# Shaping a minibinder against a Sphingomonas integron protein

The target was a protein from Sphingomonas annotated as an integron protein. Its binding site consisted mostly of loops, with a little helix and strand, and mixed nonpolar side chains with charged ones. The binder was a helical miniprotein of 71 residues.

Target sequence: MRSILLATFLLAGCNFATVESNVQTPDAQETPEALAPSARGVRVGEGGPGFAACQSQARVDGPQAGAGAVPMLDAPFDGAAMVVALPQGAALRVCTRTIDQRWLGVVVPREGVDCGVDARLDRPRTYAGPCASGWIAANAVRLTG

Starting binder sequence: DEEIREIVREIIIEILKEIVKEELKKKGLYEKLKAAGNEDLRIYYYDEYYQKYFDFFRFLERFLYDFFANN

Structure prediction before any mutation:
Amino acid sequence: MRSILLATFLLAGCNFATVESNVQTPDAQETPEALAPSARGVRVGEGGPGFAACQSQARVDGPQAGAGAVPMLDAPFDGAAMVVALPQGAALRVCTRTIDQRWLGVVVPREGVDCGVDARLDRPRTYAGPCASGWIAANAVRLTG
Amino acid sequence: DEEIREIVREIIIEILKEIVKEELKKKGLYEKLKAAGNEDLRIYYYDEYYQKYFDFFRFLERFLYDFFANN
Repeated sequence: MRSILLATFLLAGCNFATVESNVQTPDAQETPEALAPSARGVRVGEGGPGFAACQSQARVDGPQAGAGAVPMLDAPFDGAAMVVALPQGAALRVCTRTIDQRWLGVVVPREGVDCGVDARLDRPRTYAGPCASGWIAANAVRLTG
Repeated sequence: DEEIREIVREIIIEILKEIVKEELKKKGLYEKLKAAGNEDLRIYYYDEYYQKYFDFFRFLERFLYDFFANN
């Protein structure tokens, strides 16, 4: 694995990142809030036009010890603001995951409301429908279909 | 299979580490990120740049998966 990582490092060349980084920061001093996570929308449509905007169904199935409500956060980060606390068994649509798979971006279905998560999108976009969306710990969710 | 997917994900994360390093160095923030010692904060930035370059990383993931699945 280490040899493959070294080869991949060369392939990754910083050229791609440097082309996208156009921001000049002449000040070596830190800015107070530049590192603080901000709210992050839930992306939908990452599977492409052949799939629903949020492909998976799930339910809250959190840790059995302390079987209370599980927070849905506005960013995939411990300490992010809570959007809503979800009860055990709450139905969810799973739309995306963080790269480390620790967080699921979800939409919470609401009876009588079309959340728009069955739509097929030609490009990914941030969820802007009428239902609550946010980030929940992957280990607090069980996929159901 | 899942073992190959995990290997690919690790490679993608190593690439993201370098991208985040270079981007934050340009803003004068990389040393602050290192000093914080907060793994969740690092992962947050890796994921932010993964999403920023989603089409590229999706292509790279498929390419690497096929490479390992055929070798």

All complexes described here were modeled, and the binding outcomes were predicted from them rather than measured.

In the starting model, binder helix 3 met target Ala34 through Arg43, the target loop carrying Pro76 and Phe77, and another running from Thr98 to Arg102. Binder helix 1 also reached target Ile99, helix 2 lay beside target Ala34, and helix 4 met target Glu46 and Pro124. Each mutant was made from, and compared with, the best design so far, called the baseline.

## The target loops around Phe77 and Ile99

The first mutant was A36I+D40E+E61Q. Binder Asp40 had rested on target Phe77 and formed a salt bridge with Arg102, close to the like charge of Asp78. Binder Glu61 had grazed target Ile99, while binder Ala36 had no steady contact. The changes weakened predicted affinity. In a shifted pose, binder Glu40 hydrogen-bonded to the backbone of target Asp78 but lacked the salt bridge, Ile36 reached target Pro32, and Gln61 lost touch. Binder Glu48 gained a salt bridge to target Arg40, while binder Arg9 stopped packing against target Gln101. The new contacts apparently did not repay the losses, and the starting design remained the baseline.

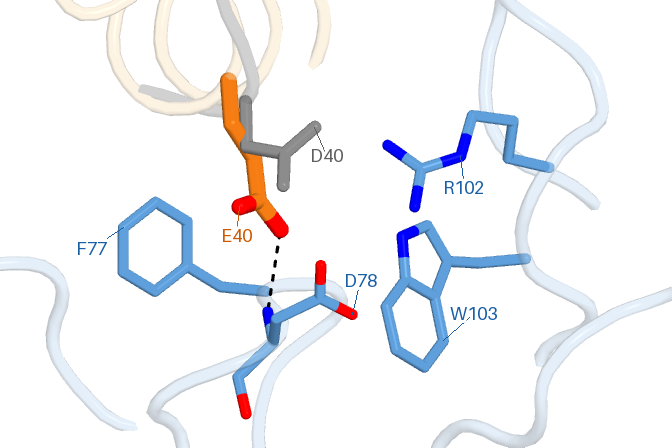
D40E is shown with the old side chain in gray, the new one in orange, and target Phe77, Asp78, Arg102 and Trp103 in blue. The close-ups each come from a single predicted structure, whose polar contacts are dashed; only those that persist from model to model count as bonds in the text.

D40E+F68L paired the same lengthening of the acid beside target Phe77 and Arg102 with a change at binder Phe68, outside the interface. Predicted binding suffered greatly. Binder Glu40 kept the salt bridge this time, but neither it nor binder Leu41 packed against target Phe77. Uncovering that ring may have been costly, although an effect of F68L on the binder's fold could not be excluded.

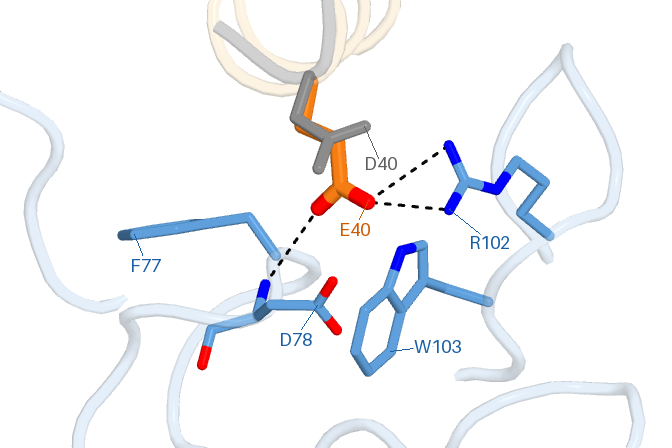
D40E is shown beside target Phe77, Asp78, Arg102 and Trp103.

L16K+I43H replaced binder Leu16, which lay against target Ile99, and binder Ile43, which lay against target Asp100. In this mutant, the modeled interaction was greatly weakened, and no reliable pose emerged. A charged lysine is expensive to bury against a hydrocarbon side chain, which offered one possible explanation, but its effect could not be separated from that of the histidine.

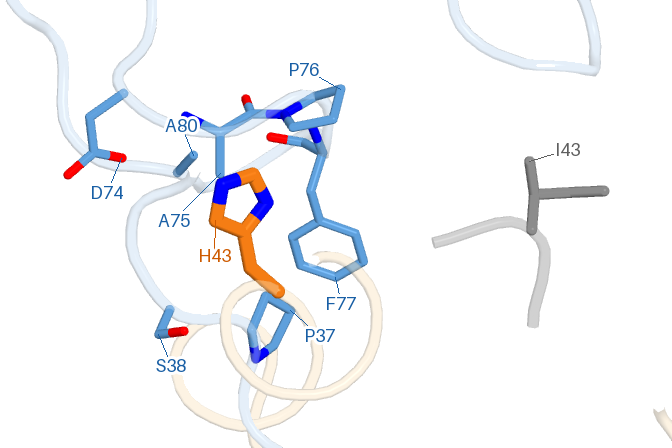
I43H is overlaid on the baseline pose, with target residues including Pro37, Pro76 and Phe77.

In I15P+L33Q+I43T, the binder gave up Ile15, which had no steady contact, Leu33, which brushed target Leu35, and Ile43, the neighbor of target Asp100. Applied to the baseline, these changes were predicted to disfavor binding strongly, and the binder could not be placed with confidence. Proline interrupts helical hydrogen bonding, and the other changes removed nonpolar surface, so damage to the fold was plausible.

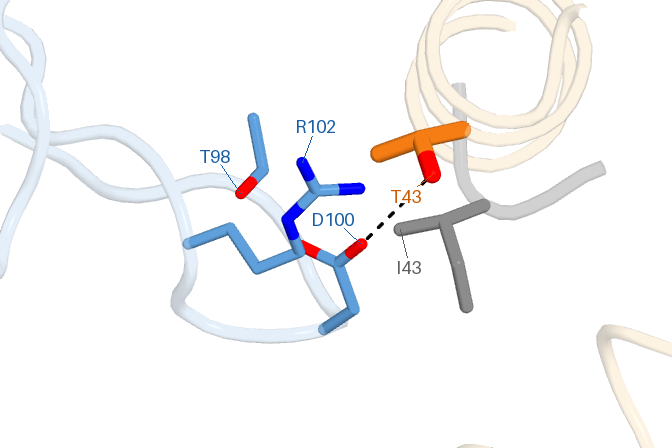
I43T is shown near target Thr98, Asp100 and Arg102.

## Binder helix 1 and target Gln101

R9K+I15L made two conservative changes. Binder Arg9 had lain across target Ile99 and Gln101, hydrogen-bonding to the latter, whereas binder Ile15 had no lasting partner on the target. The pair made the binder bind worse in the prediction. The pose moved, binder Lys9 only grazed target Gln101, and binder Leu15 stayed out of contact. Since lysine kept the charge, the reach and hydrogen-bonding geometry of arginine may have mattered.

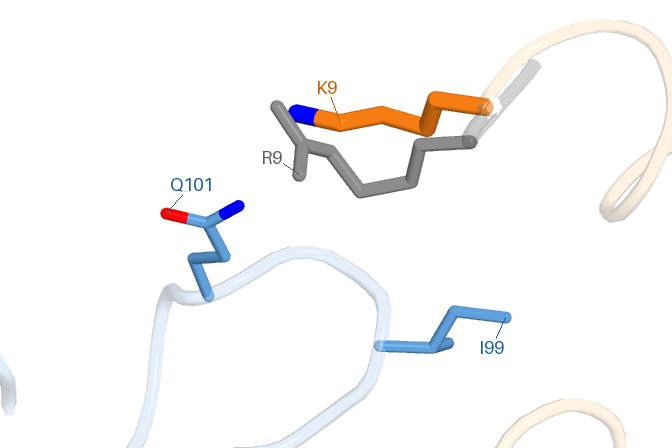
R9K is shown beside target Ile99 and Gln101.

R9E+E23R+Y50R reversed the charge of that same arginine and of binder Glu23, which lay off the interface, and replaced binder Tyr50, which rested on target Ile99. The computed verdict was a large loss, with no dependable pose. Two of the side chains covering target Ile99 had been altered together, so disruption of that packing was a reasonable suspect.

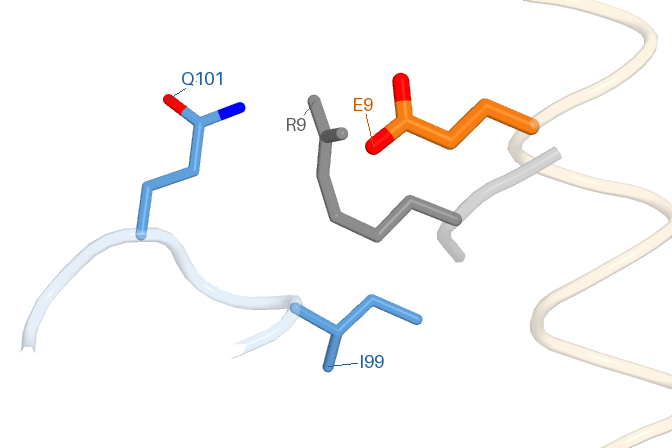
R9E is shown with target Ile99 and Gln101.

## The face of binder helix 3

Y45F+Y53L changed two binder tyrosines. Tyr45 had packed against target Leu35 and hydrogen-bonded to the backbone of target Ala34 and Leu35, while Tyr53 sat in a binder loop without steady target contact. Predicted affinity fell sharply, and the pose became uncertain. Phenylalanine lacks the hydroxyl needed for such hydrogen bonds, which may explain the loss, though the loop change could also have disturbed the binder.

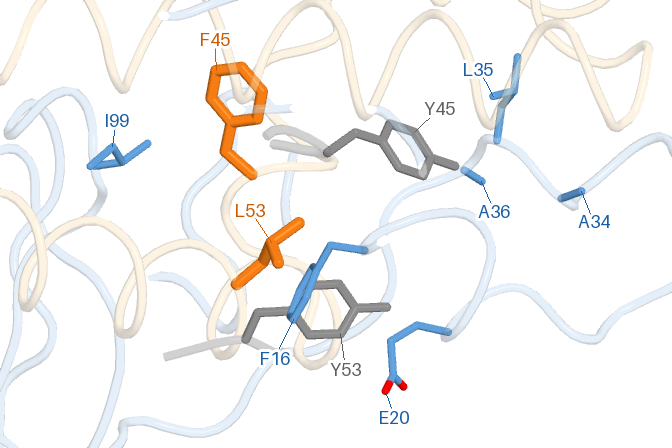
Y45F+Y53L is overlaid on the baseline pose, with target residues including Ala34, Leu35 and Ile99.

L16K+L41Y+D47L altered binder Leu16, next to target Ile99, and binder Leu41, which lay on target Pro37 and Phe77. It also removed binder Asp47, which packed against target Arg40, Thr98 and Ile99, forming a salt bridge with the first and a hydrogen bond to the backbone of the last. Modeled binding suffered severely, and no trustworthy complex resulted. Leucine could make neither polar interaction of the aspartate, but the bulkier tyrosine and the lysine may also have contributed.

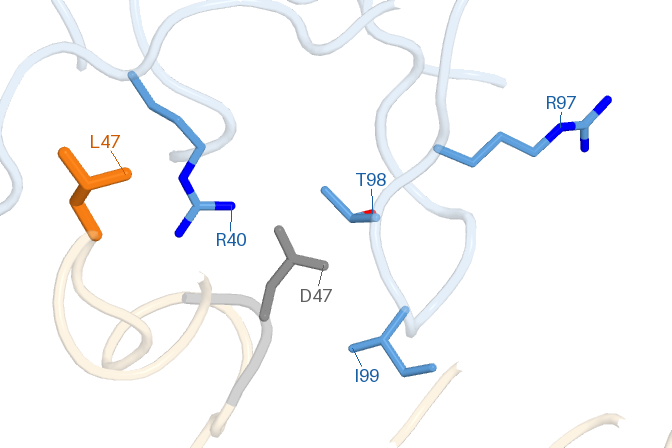
D47L is overlaid on the baseline pose near target Arg40, Arg97, Thr98 and Ile99.

L16Y+E48Y+E61F introduced three aromatic rings. Binder Leu16 had packed against target Ile99, while binder Glu48 and Glu61 had only skimmed target Arg40 and Ile99, respectively. In this mutant, the predicted interaction was much weaker. With no settled pose, contacts could not explain the result, although crowding by the larger side chains was conceivable.

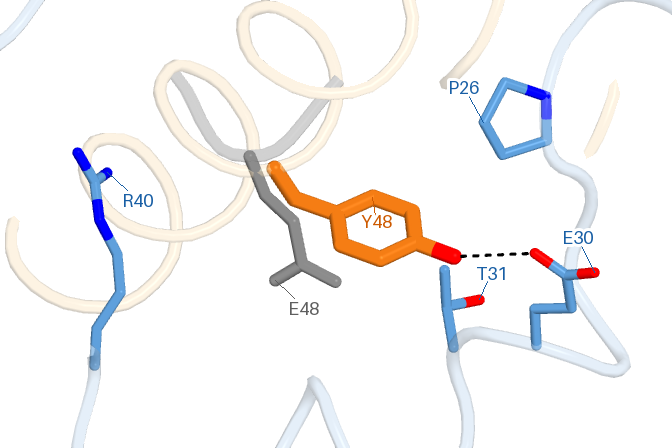
E48Y is shown with target Pro26, Glu30, Thr31 and Arg40.

I43Y+F54Y+F68L changed binder Ile43, beside target Asp100, binder Phe54, against target Glu46 and Pro124, and the binder's noncontacting Phe68. Applied to the baseline, the combination disfavored computed binding. Both tyrosines kept their predecessors' partners, but the pose shifted and binder Asp40 came off target Phe77. Both mutants carrying F68L had thus lost packing on that ring, suggesting an indirect effect without isolating one.

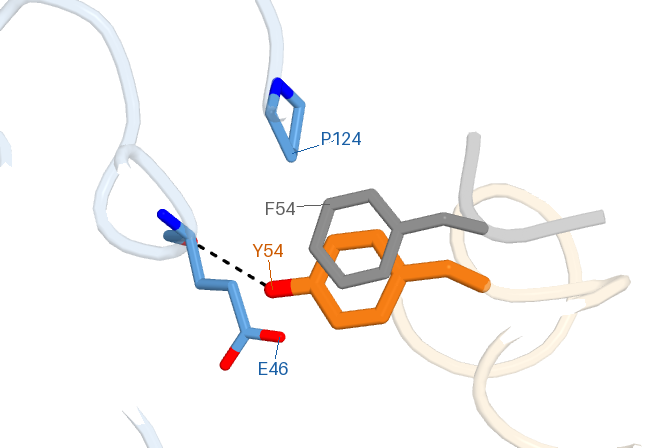
F54Y is shown beside target Glu46 and Pro124.

D40H+E61F removed two binder acids: Asp40, which touched target Phe77 and paired with target Arg102, and Glu61, at the fringe of target Ile99. The resulting binder was predicted to bind far worse and had no well-defined pose. A mostly neutral histidine would replace the salt bridge poorly, although E61F, also present in an earlier large loss, may have shared the blame.

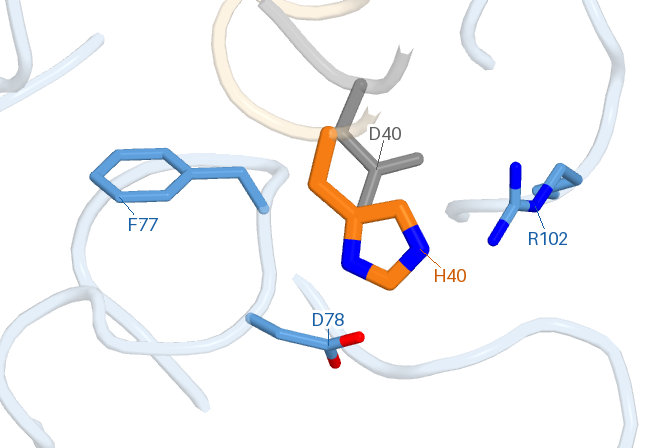
D40H is shown near target Phe77, Asp78 and Arg102.

D40E+I43M+E61Q changed the same two acids, along with binder Ile43 at target Asp100. The computed verdict was a gain, and this mutant became the baseline. Binder Glu40 packed against target Phe77 and Asp78, hydrogen-bonded to the Asp78 backbone despite the nearby like charge, and kept the salt bridge to target Arg102. Binder Met43 stayed on target Asp100, and binder Gln61 grazed target Ile99.

The first mutant had also contained D40E+E61Q, so the difference lay in adding I43M, omitting A36I, or both. Flexible, unbranched methionine may have helped the longer acid settle against the target loop.

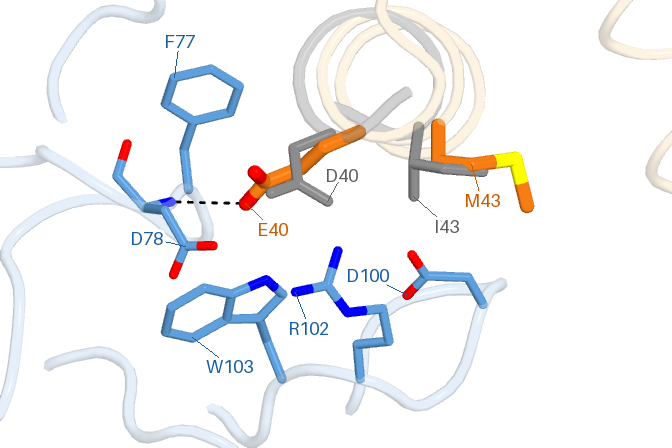
D40E+I43M is shown with target Phe77, Asp78, Asp100 and Arg102.

## The flanks at target Leu35 and Glu46

L33F+R42E+R58K was built on this new baseline, in which binder Leu33 and Arg58 lightly touched target Leu35 and Glu46, respectively, and binder Arg42 had no steady contact. The changes left predicted affinity about as it was and were not kept. Binder Phe33 packed against target Leu35, while binder Glu42 and Lys58 made no lasting contact. Small effects may have canceled, or these positions may have mattered little.

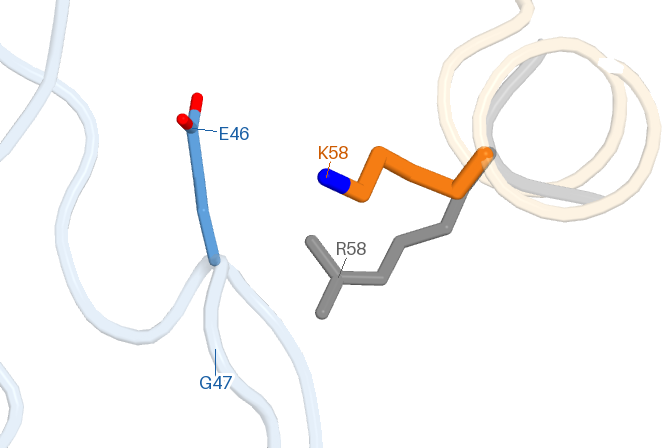
R58K is shown near target Glu46 and Gly47.

K32Q+Y46V replaced binder Lys32, which now lay against target Leu35, and binder Tyr46, which just reached target Ile99. Predicted binding improved, and both changes entered the baseline. Binder Gln32 and Val46 only brushed those same partners, so the contacts did not explain the gain. In this model, binder Glu40 also lacked its salt bridge to target Arg102.

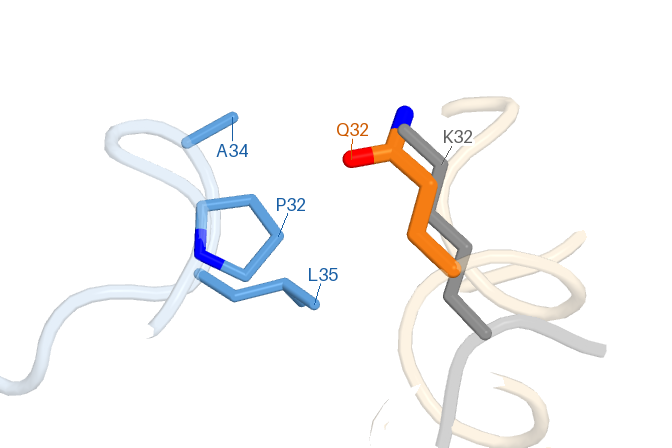
K32Q is shown beside target Pro32, Ala34 and Leu35.

E10K+Q51E+F54W altered binder Glu10, away from the interface, binder Gln51, which packed and hydrogen-bonded with target Arg43, and binder Phe54, on target Glu46 and Pro124. In this mutant, the modeled interaction was roughly preserved, and the baseline stayed unchanged. Binder Glu51 kept its packing but lost the hydrogen bond, and binder Trp54 retained only target Glu46. Possibly in compensation, binder Arg9 hydrogen-bonded to the backbone of target Ile99, and binder Glu40 paired with target Arg102 again.

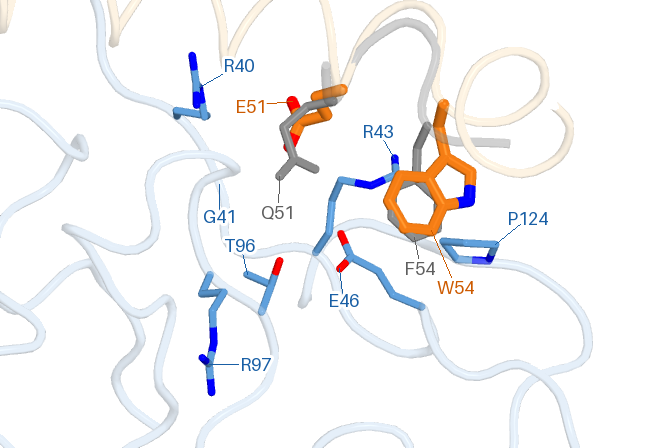
Q51E+F54W is shown with target residues including Arg43, Glu46 and Pro124.

## The surface around target Pro37, Arg40 and Phe77

L29F+Y44K+Q51E changed binder Leu29, on target Ala34 and Leu35, and binder Gln51, at target Arg43. It also replaced binder Tyr44, which nestled among target Pro37, Arg40, Pro76 and Phe77, hydrogen-bonding to the backbone of target Ser38 and, through its own backbone, to target Arg40. Applied to the baseline, the set strongly disfavored predicted binding and left no credible pose. Q51E had been tolerated in other company, so suspicion fell on the lost ring and the positive charge placed near target Arg40, though L29F was not cleared.

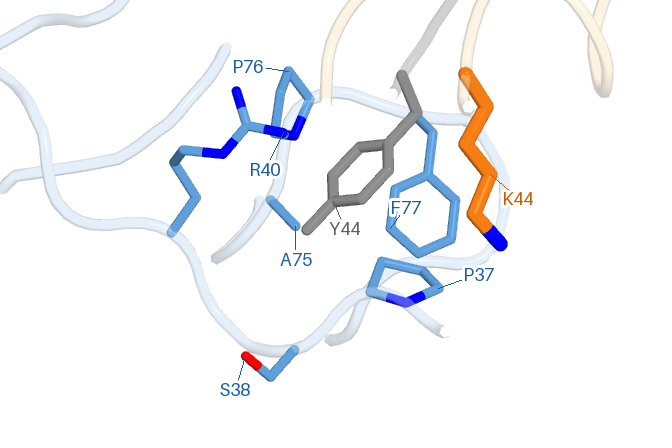
Y44K is shown among target Pro37, Ser38, Arg40, Pro76 and Phe77.

Y44Q+F54R+R58L replaced that tyrosine together with binder Phe54, on target Glu46 and Pro124, and binder Arg58, which in this baseline hydrogen-bonded to the backbone of target Glu46. These changes made the binder bind far worse in the model. As the pose shifted, binder Gln44 retained only target Pro37 and Phe77, binder Leu41 left target Phe77, and binder Leu58 had no steady contact. Binder Arg54 formed a salt bridge with target Glu46, and binder Tyr45 gained a hydrogen bond to the backbone of target Ala34, but these seemingly could not offset the lost packing and hydrogen bonds.

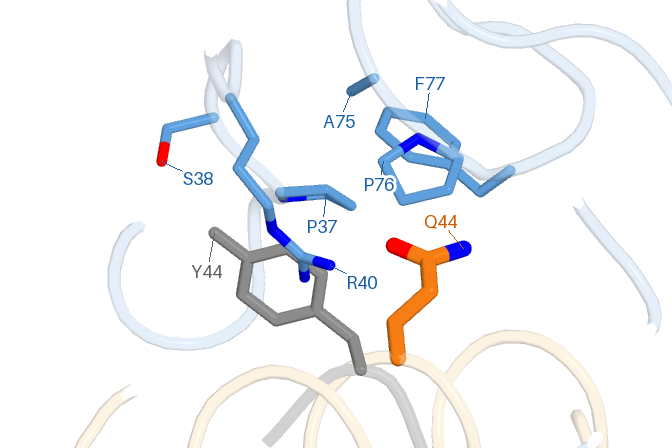
Y44Q is shown among target Pro37, Ser38, Arg40, Pro76 and Phe77.

L41F+Y44N+D55T changed the same tyrosine, binder Leu41, which lay on target Leu35, Pro37 and Phe77, and binder Asp55, which skimmed target Pro124. The predicted verdict was a large loss. In an altered pose, binder Asn44 scarcely reached the tyrosine's packing partners, Phe41 lacked the contact with target Leu35, and Thr55 lost touch, although binder Gln51 gained a hydrogen bond to target Arg40. Every replacement of binder Tyr44 had accompanied a large loss, suggesting that this surface needed the ring, though none was tested alone.

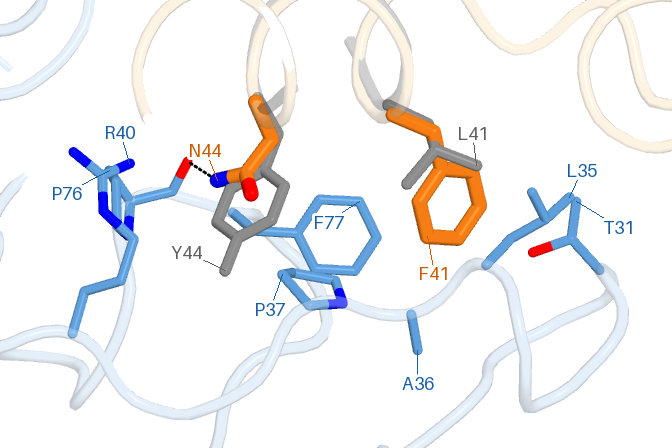
L41F+Y44N is shown with the baseline binder overlaid on the mutant's pose, near target Leu35, Pro37, Arg40 and Phe77.

R9Q+E40D+D47P replaced binder Arg9, at target Ile99 and Gln101, and shortened binder Glu40, at target Phe77 and Asp78. It also removed binder Asp47, which linked target Arg40, Thr98 and the Ile99 backbone. Predicted affinity dropped steeply, and the binder found no reliable placement. Proline probably distorted helix 3 while erasing the aspartate's polar contacts, although the other changes may have added to the loss.

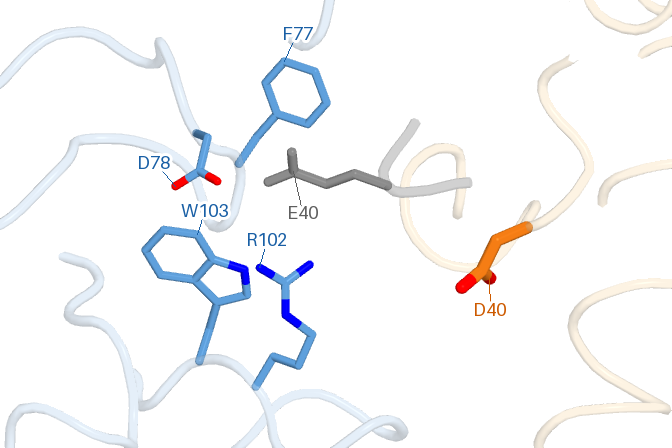
E40D is overlaid on the baseline pose beside target Phe77, Asp78, Arg102 and Trp103.

## The interface as a whole

The best design carried K32Q+D40E+I43M+Y46V+E61Q. It was predicted to bind far better than the starting design, with a confidently modeled interface.

Final binder sequence: DEEIREIVREIIIEILKEIVKEELKKKGLYEQLKAAGNEELRMYYVDEYYQKYFDFFRFLQRFLYDFFANN

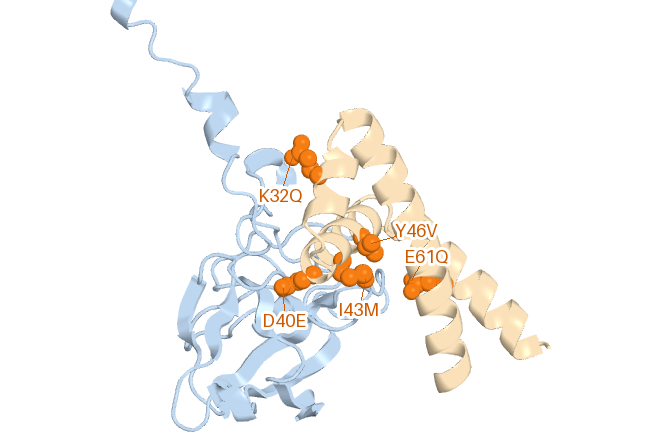
The final complex is shown with the target in pale blue, the binder in pale orange, and the side chains that differ from the start as orange spheres.

The predictions favored an interface carried by binder helix 3, although the grouped changes left each residue's role an inference. Its nonpolar side used Tyr44 between target Pro37 and Phe77, Leu41 beside it, and Tyr45 with a hydroxyl available for the backbone of target Leu35. Binder Asp47 and Glu48 supplied acids for target Arg40, and binder Gln51 a hydrogen bond for target Arg43. Binder Glu40, long enough to reach the backbone of target Asp78, was favored in company with Met43 and Gln61, and binder Gln32 and Val46 were favored as a pair.

Around target Ile99, the models favored keeping binder Ile13, Leu16 and Tyr50, with Arg9 reaching on to target Gln101. The flanks appeared more tolerant, accepting phenylalanine at binder position 33, tryptophan at 54 and lysine at 58 without net gain. The predictions disfavored combinations that put proline in a helix, added charge at binder position 16 or 50, replaced binder Arg9, Tyr44, Tyr45 or Asp47, or loosened the packing on target Phe77.